# Designing a minibinder against a fungal epoxide hydrolase

The target is an epoxide hydrolase from Fungi incertae sedis, or possibly one domain of it: MSQYKAVVFDIGGVVAQSPLAGIAKYEKKHGIPVKYIDANIAARNDSGGAFQRMERGELHPPKFYAIFGAELSEPGNIEVYKKYLKLKGRPIPDLPKEGYKIDGEELFHMMMGEAKNLDPLVVNAIKKLNASGKFKVAALTNNYQPAEGADKDESILSSDSHSPQAVNLRELFHEFVESSKTGMRKPNPKIYQHTCDLIGVKLEESIFLDDIGTNLKAAKKLGMATIQVNIGESRKAIQQLEKLTGLSLIDDSKL

The starting design is a minibinder of 85 residues: GIDDLVRRLERTMPPELRRRFKKFVRDFDGLFPMYLDDQDDEDDDEEKRQRKRAERLRELILDFLEEDGKDDPEARRAYERLARQ

Co-folded model of the target and the binder:
Amino acid sequence: MSQYKAVVFDIGGVVAQSPLAGIAKYEKKHGIPVKYIDANIAARNDSGGAFQRMERGELHPPKFYAIFGAELSEPGNIEVYKKYLKLKGRPIPDLPKEGYKIDGEELFHMMMGEAKNLDPLVVNAIKKLNASGKFKVAALTNNYQPAEGADKDESILSSDSHSPQAVNLRELFHEFVESSKTGMRKPNPKIYQHTCDLIGVKLEESIFLDDIGTNLKAAKKLGMATIQVNIGESRKAIQQLEKLTGLSLIDDSKL
Amino acid sequence: GIDDLVRRLERTMPPELRRRFKKFVRDFDGLFPMYLDDQDDEDDDEEKRQRKRAERLRELILDFLEEDGKDDPEARRAYERLARQ
């Protein structure tokens, strides 16, 4: 018998495509160095960066766009990127002292535009978990909530999306935990505990799937089993899930 | 350890250098997990991760003291002591 009673899924980069690919596309389009934007978002972590505030529901599109763009456009971001390169042991190229002009709305739309489709292998595995009757299945996503009265937002990662895919996605889960509605985001240990409390299981009885290493490390530290989902390798991740659950979760006729 | 070093340096710095140093340490803590995600060492335990953090932070503190702390006598002395180790 499996010791596990629950499976907790990230959405972006697991059930849907990752918005992180949109950053790389934006950087390429605008001649911005690789990982420049990623590093500047990461360095602001718990210090109150706009992206983190948005994920906690403290700041919303459309107001978020201007603040996000202004933050990423600060000249001081060049020094953050140099620290990233030095940490990585890479040479520091010529970089403009004034930084880069970054359009927060364009960037955000390119990021969220990556999360258009669901991975059918992962969706099928979730349906099989539900059909077994043996597991609680939850979503745990760092997402965003548009301001009340904003125009329709059809992104899968929007807390108020009315797209058929977003509606059908939410129906797959016993609980759908959203950073924007809880005031907490991964990797804060409280959001993992909150998720397990909602579905009535212990942390050590839960399997957590995510594509982001820091989120997985936080879950593992709390005693959850973890599965990393790499881009283009969802089948491998589901095979690991089969081992932990003791269930057949892959339908090869659907390939 | 490294946390003691950070605290000692913060206590001895003039206010403007201290503000820059605090931002430097905060930036490092945000960037270090991103560095780890790019490494092929997924099964490192917590002790190894803390040792890697200490080593990398120490190297970057030396750079900070050399560049940002060059006009502060105590920062220069700290740089010289650390650079010999």

The site is mostly helical. The target offers nonpolar surface at Ala39, Ala42, Ala43, Tyr84 and Leu87, positive charges at Lys83, Lys86 and Lys88, and a further stretch around Thr214 and Lys217. The binder meets it with its second and third helices. All structures and binding outcomes here come from computation, with nothing measured at the bench. Each trial alters the baseline, meaning the best design so far, and is judged against it.

1. What happens if Gly30Ser adds a small side chain to the binder's second helix? The change is predicted to diminish binding. Gly30 only grazes the target's Ala42, Ala43 and Asn45. Serine settles against Ala43, but the binder's Asp27 loses its contact with that same alanine, suggesting that added bulk here displaces a neighbour. The starting design remains the baseline.

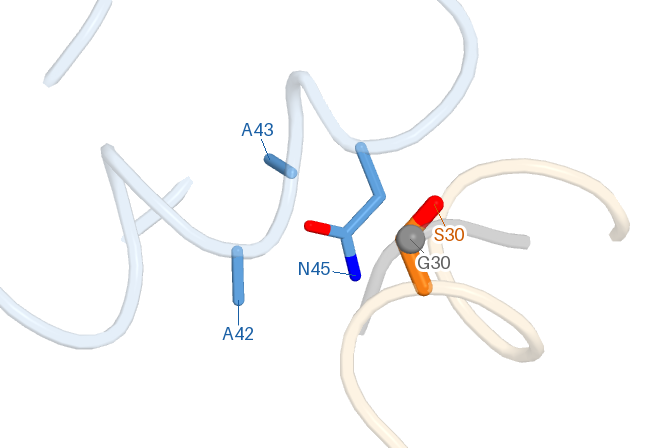
Gly30Ser beside Ala42, Ala43 and Asn45, with the old side chain in gray, the new one in orange and the target's residues in blue. Dashes in these pictures mark polar contacts in a single prediction; the text follows the consensus of the predictions, so the two can differ.

2. How does an aromatic ring fare one turn along, with Met34Tyr? The predicted effect is negative, so methionine stays. Met34 lies against the target's Asp38, Ala39, Ala42 and Tyr84, and tyrosine keeps all but Ala39. Elsewhere, hydrogen bonds form to the target's Gly213 and Tyr84, while binder Asp27 again leaves Ala43. A flexible chain probably follows this surface better than a rigid ring.

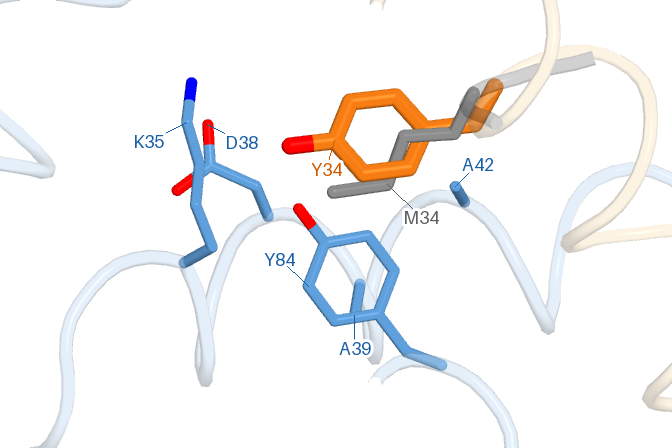
Met34Tyr among target residues Lys35, Asp38, Ala39, Ala42 and Tyr84.

3. What does Pro33Val do within the same helix? It is predicted to boost binding, and it enters the baseline. Both side chains rest on the target's Thr214, but binder Asp37 now hydrogen-bonds to that threonine's backbone. Binder Lys23 moves away from the like charge of target Lys83, although Asp27 loses its salt bridge there and binder Tyr35 leaves target Lys88. Removing proline's backbone constraint may let the helix sit more comfortably.

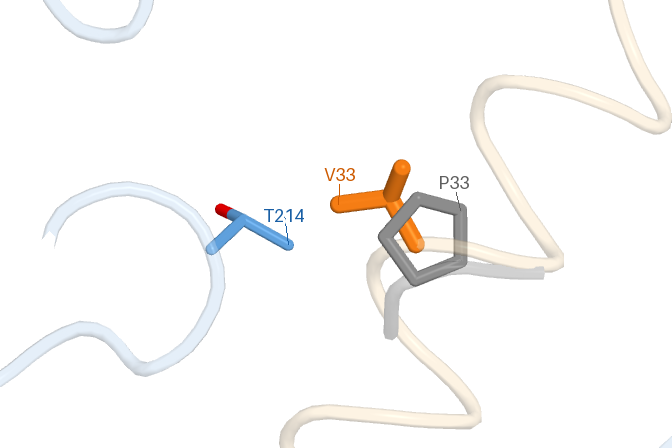
Pro33Val next to the target's Thr214.

4. Suppose two side chains grow together, in Phe24Tyr + Gly30Trp: what follows? The pair is predicted to diminish binding and is dropped. Position 24 stays against target Lys83. Tryptophan reaches the target's Asn45, Asp46 and Thr214, hydrogen-bonding to Asp46, and salt bridges appear elsewhere. However, binder Asp27 and Leu31 lose target Ala43, and Met34 loses Ala42. The large ring may lift the helix off these alanines, though the two changes are not separated.

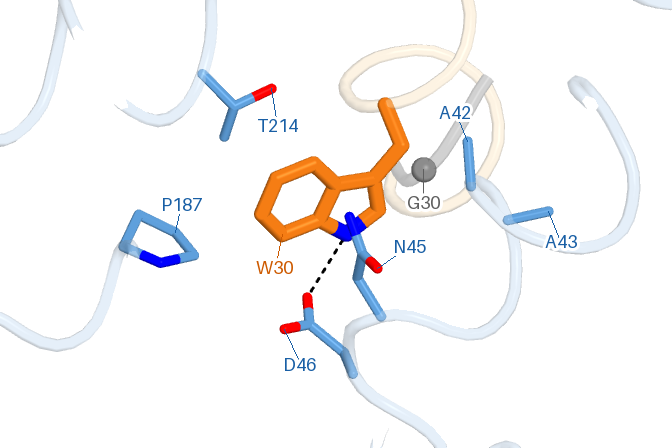
Gly30Trp with target residues Ala42, Ala43, Asn45, Asp46, Pro187 and Thr214.

5. Does it matter if Arg49Tyr removes a positive charge from the third helix? Predicted binding is about the same, and the baseline stands. Arg49 has no stable partner, whereas tyrosine leans on the target's Lys217, which also gains a salt bridge from binder Glu46. Binder Tyr35 returns to target Lys88, but Asp37 loses its hydrogen bond to the Thr214 backbone. The gains and the loss may cancel.

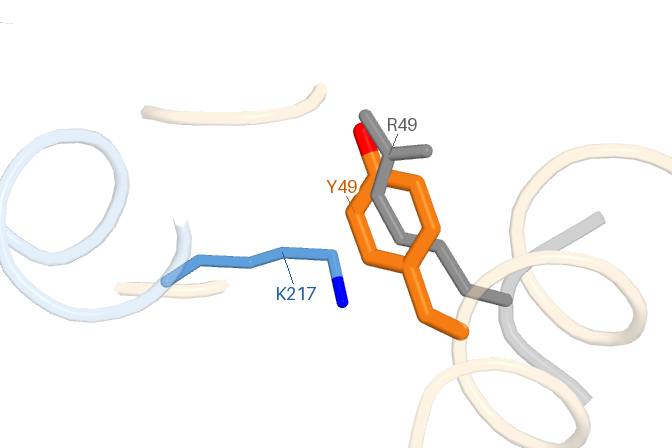
Arg49Tyr near the target's Lys217.

6. What should we expect from Tyr35Gln + Asp37Ser? The predicted effect is strongly negative, and neither is kept. In the baseline, Tyr35 covers the target's Leu87, while Asp37 sits against Gly213 and bonds to the Thr214 backbone. The variant cannot be placed reliably on the target. Losing the aromatic surface, the carboxylate or both could be responsible.

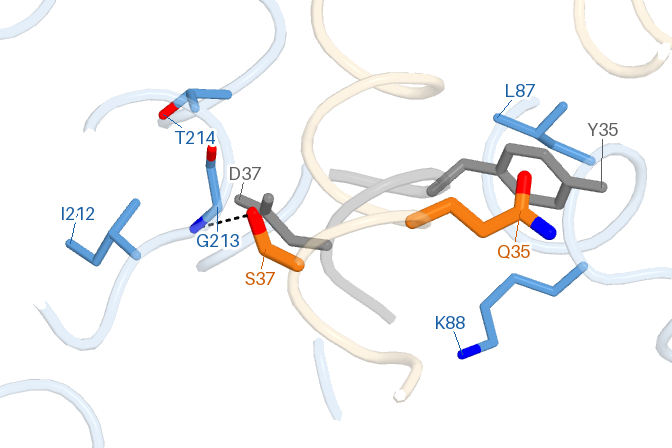
Tyr35Gln + Asp37Ser with target residues Leu87, Lys88, Ile212, Gly213 and Thr214.

7. And if Leu31Val exchanges one hydrophobic residue for another? This is predicted to diminish binding greatly, so leucine stays. Leu31 spans two target helices, touching Ala39 and Ala43 on one and Val80, Lys83 and Tyr84 on the other. With valine, no dependable bound arrangement emerges. Valine is shorter and branches close to the backbone, so leucine's particular shape probably matters.

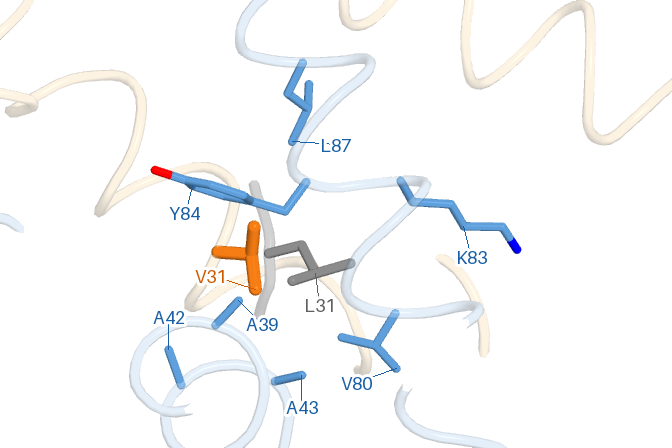
Leu31Val amid the target's Ala39, Ala42, Ala43, Val80, Lys83, Tyr84 and Leu87.

8. What about larger residues, with Leu31Tyr + Leu36Phe? The predicted effect is strongly negative, and the baseline holds. The binder's position again becomes uncertain, leaving no new contacts to interpret. Leu31 sits between the two target helices, whereas Leu36 merely brushes target Lys217. A poor fit of tyrosine at 31 is the likelier cause, though this pair alone cannot establish it.

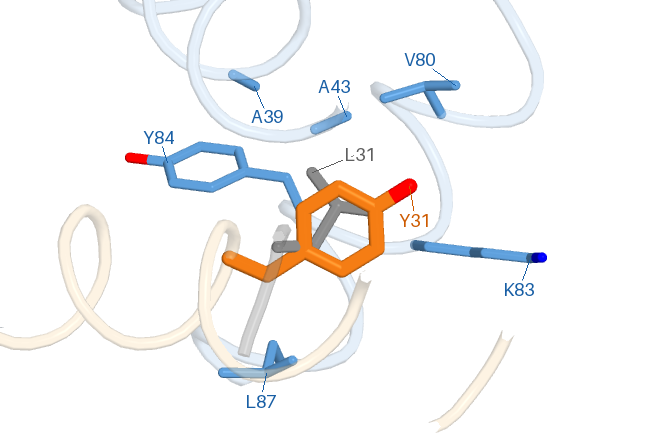
Leu31Tyr amid the target's Ala39, Ala43, Val80, Lys83, Tyr84 and Leu87.

9. How much difference does one methylene group make, in the binder's Asp38Glu? The change is predicted to boost binding and is carried forward. Aspartate already hydrogen-bonds to the target's Tyr84 and pairs with Lys88. Glutamate keeps both interactions, lies against Tyr84 and adds a salt bridge to target Lys35, while binder Tyr35 regains Lys88. The extra length seems to bring the same charge to a better position.

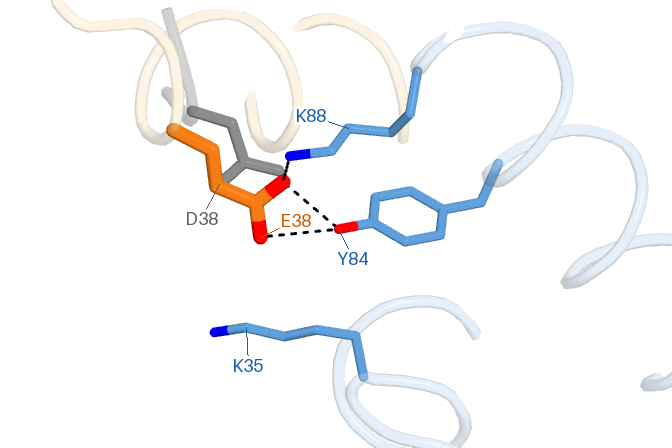
The binder's Asp38Glu with target residues Lys35, Tyr84 and Lys88.

10. What does the same position make of a ring, with Glu38Phe? Binding is predicted to diminish sharply, so glutamate remains. Phenylalanine touches the target's Lys35 but gives up the salt bridges to Lys35 and Lys88 and the interactions with Tyr84. Gains elsewhere, including a salt bridge from binder Glu67 to target Lys86, do not compensate. A spot lined by lysines and a hydroxyl group appears to call for an acid.

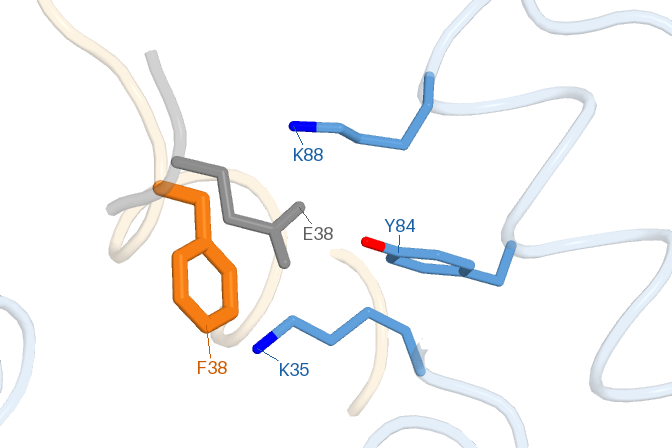
Glu38Phe with target residues Lys35, Tyr84 and Lys88.

11. What comes of a second acid next door, through Gln39Glu? The predicted effect is neutral, and the change is not adopted. Glutamine makes no lasting contact, while glutamate forms a salt bridge with the target's Lys88. That lysine already pairs with binder Glu38, which may leave little for another partner to add.

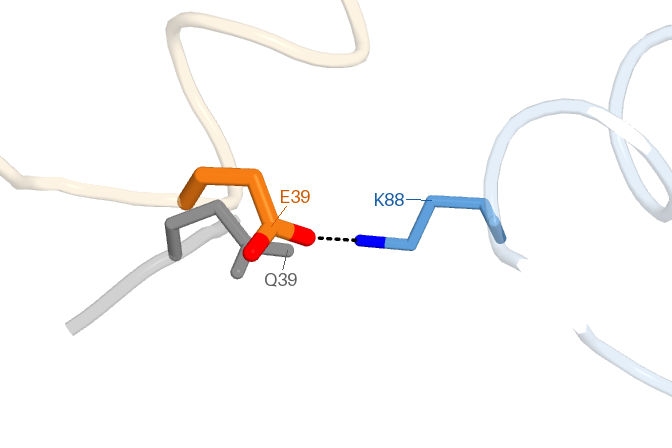
Gln39Glu beside the target's Lys88.

12. How does the interface respond to Phe24Trp + Val33Tyr? The predicted effect is negative, and both are set aside. Tryptophan contacts target Lys83 as phenylalanine does, and tyrosine extends from the target's Thr214 to Gly213 and Lys217. Binder Asp27 and Asp37 gain polar links to Lys83 and Gln228 respectively, while a backbone hydrogen bond between binder Arg26 and target Asn45 disappears. These contacts do not clearly explain the decline or assign it to either change.

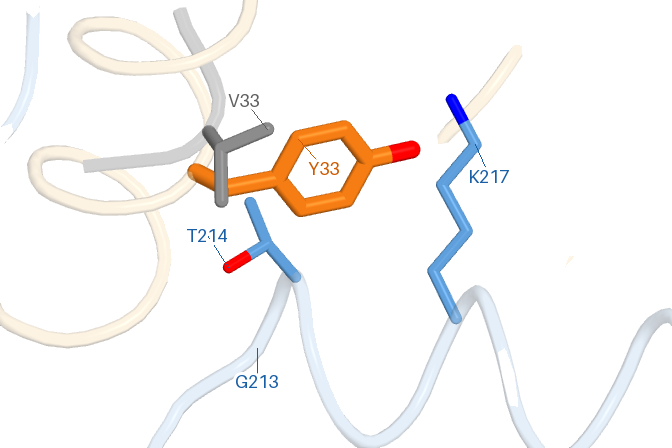
Val33Tyr with target residues Gly213, Thr214 and Lys217.

13. Where does Gly30Ser + Tyr35Asp lead, given the lysines nearby? It is predicted to diminish binding severely and is discarded. Gly30 skims the target's alanines and Tyr35 rests on its Leu87 and Lys88, but the variant has no trustworthy placement. Serine alone is less damaging in trial 1, on an earlier baseline, so losing the ring probably adds to the harm. Aspartate offers little nonpolar surface to a leucine.

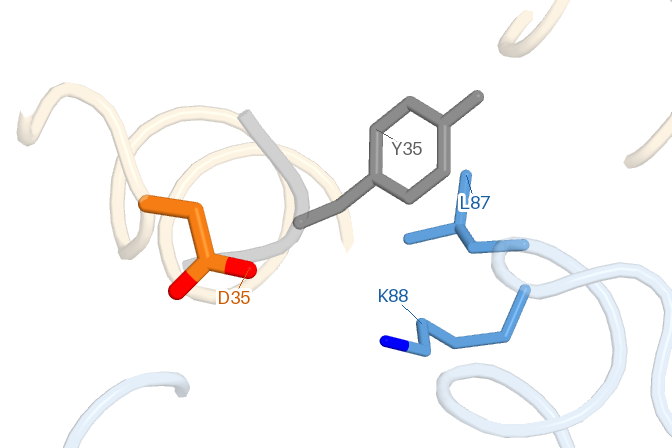
Tyr35Asp by the target's Leu87 and Lys88, with the variant laid onto the earlier design's pose.

14. What of Asp41Pro + Arg56Lys, one in a loop and one in the third helix? Together they are predicted to boost binding, and both join the baseline. Asp41 has no regular partner, whereas proline meets the target's Gln228; lysine keeps arginine's contact with target Leu87. Binder Asp37 gains packing against Thr214 and a salt bridge to Lys217, although Arg26 and Glu38 lose their links to the target's Asn45 and Lys35. Proline may steady the loop, but neither change is tested alone.

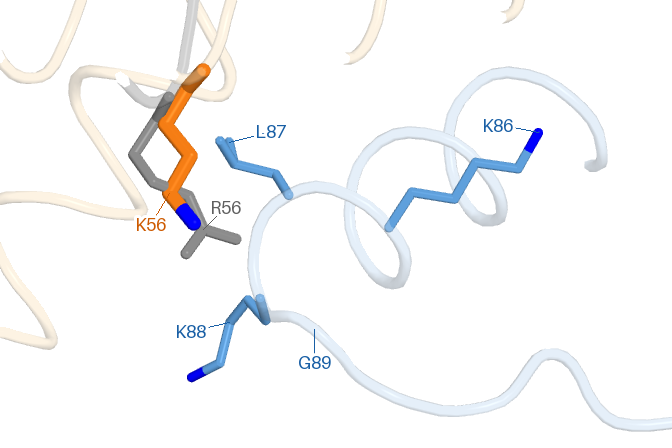
Arg56Lys with target residues Lys86, Leu87, Lys88 and Gly89.

15. What does Leu36Phe do by itself? Predicted binding is essentially unchanged, so leucine is retained. Either side chain only brushes the target's Lys217, and new backbone hydrogen bonds linking binder Asp43 to Lys217 and Lys56 to Leu87 bring no evident benefit. Although the baseline has since changed, this supports Leu31Tyr as the main problem in trial 8.

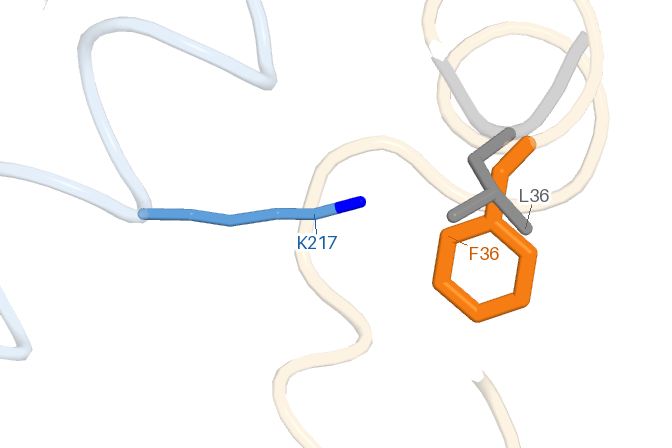
Leu36Phe near the target's Lys217.

16. What if Asp27Val + Leu36Asp moves a negative charge along the helix? The predicted effect is neutral, leaving the baseline in place. Position 27 trades the target's Ala43 for Val80, and Asp36 turns a glancing contact with target Lys217 into a salt bridge. Binder Lys56 also bonds to the backbone of target Leu87. Since Lys217 already pairs with binder Asp37, another acid may be redundant, or the two changes may offset each other.

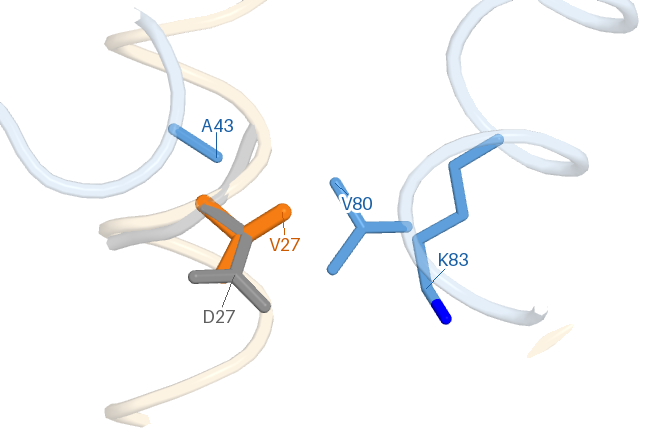
Asp27Val with target residues Ala43, Val80 and Lys83.

17. How does helix-friendly alanine serve in Met34Ala? It is predicted to diminish binding and is not kept. Methionine here reaches the target's Lys35, Asp38, Ala39, Ala42 and Tyr84, while alanine scarcely reaches Ala42. Binder Glu38 also stops packing against Tyr84. Taken with the tyrosine in trial 2, this suggests that the position needs both length and flexibility.

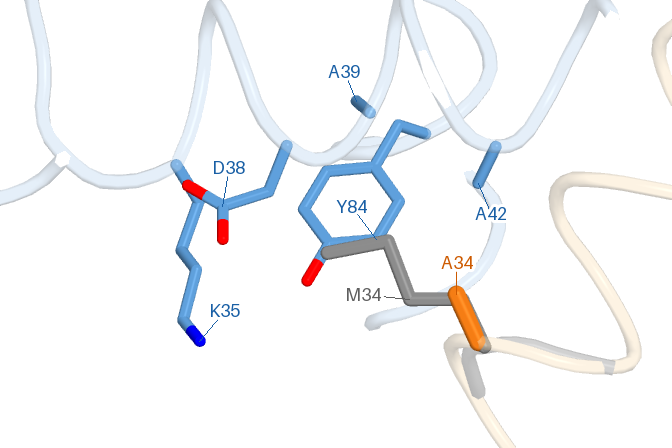
Met34Ala among target residues Lys35, Asp38, Ala39, Ala42 and Tyr84.

18. Does shifting a branch point matter, in Leu36Ile? Predicted binding stays about level, and the baseline is retained. Isoleucine, like leucine, makes only marginal contact with target Lys217, and a new contact between binder Arg26 and target Ser47 has no apparent effect. Position 36 seems tolerant because it lies at the rim of the interface.

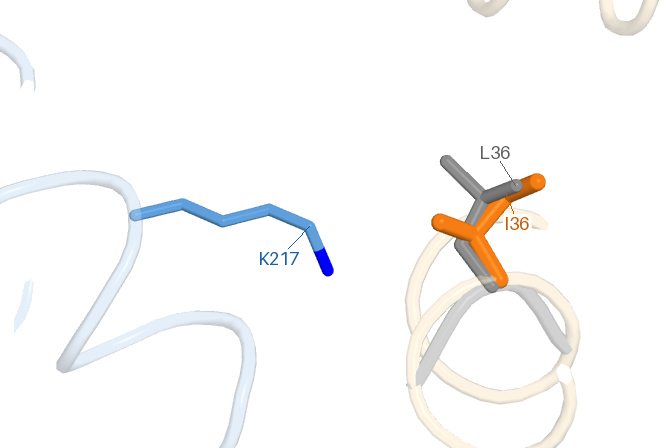
Leu36Ile near the target's Lys217.

The best design overall carries Pro33Val + Asp38Glu + Asp41Pro + Arg56Lys. It is predicted to bind far better than the start, with a confidently modelled interface, and its sequence is: GIDDLVRRLERTMPPELRRRFKKFVRDFDGLFVMYLDEQDPEDDDEEKRQRKRAEKLRELILDFLEEDGKDDPEARRAYERLARQ

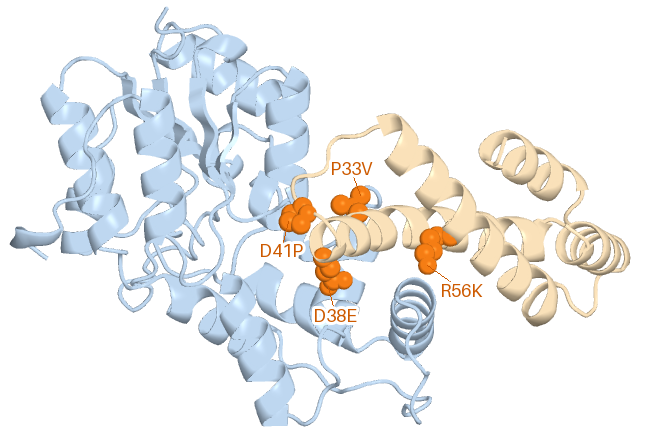
The whole final complex, with the target in pale blue, the binder in pale orange and the side chains that differ from the start as orange spheres.

So what does this target want from a binder? The predictions favor a helix that lays well-fitted nonpolar side chains on the target's Ala39, Ala42, Ala43, Val80, Tyr84 and Leu87. On the binder, that means leucine at 31 to span the two target helices and a long, flexible methionine at 34. Tyrosine at 35 probably matters too, although it is only ever replaced alongside another change. Glycine does best at 30, and valine is preferred to proline at 33, against target Thr214.

Around this core, the predictions favor acids that reach particular partners. Binder Glu38 engages the target's Tyr84 and Lys88, and binder Asp37 engages Thr214 and Lys217. The modelled interface also pairs binder Asp44 with target Lys220 and Asp63 with Lys86, while binder Phe24 and Leu60 lie against Lys83 and Lys86. Proline at 41, by target Gln228, and lysine at 56, by target Leu87, are favored as a pair.

The predictions argue against reshaping the binder's Leu31 or Met34, adding bulk at 30, putting a smaller polar residue at 35 or replacing the acid at 38 with a nonpolar ring. Larger aromatics at 24 and 33 together are also disfavored. The changes tried at 36, 39 and 49 offer no predicted gain, even where they add a salt bridge, so a new contact is not enough to make a better design.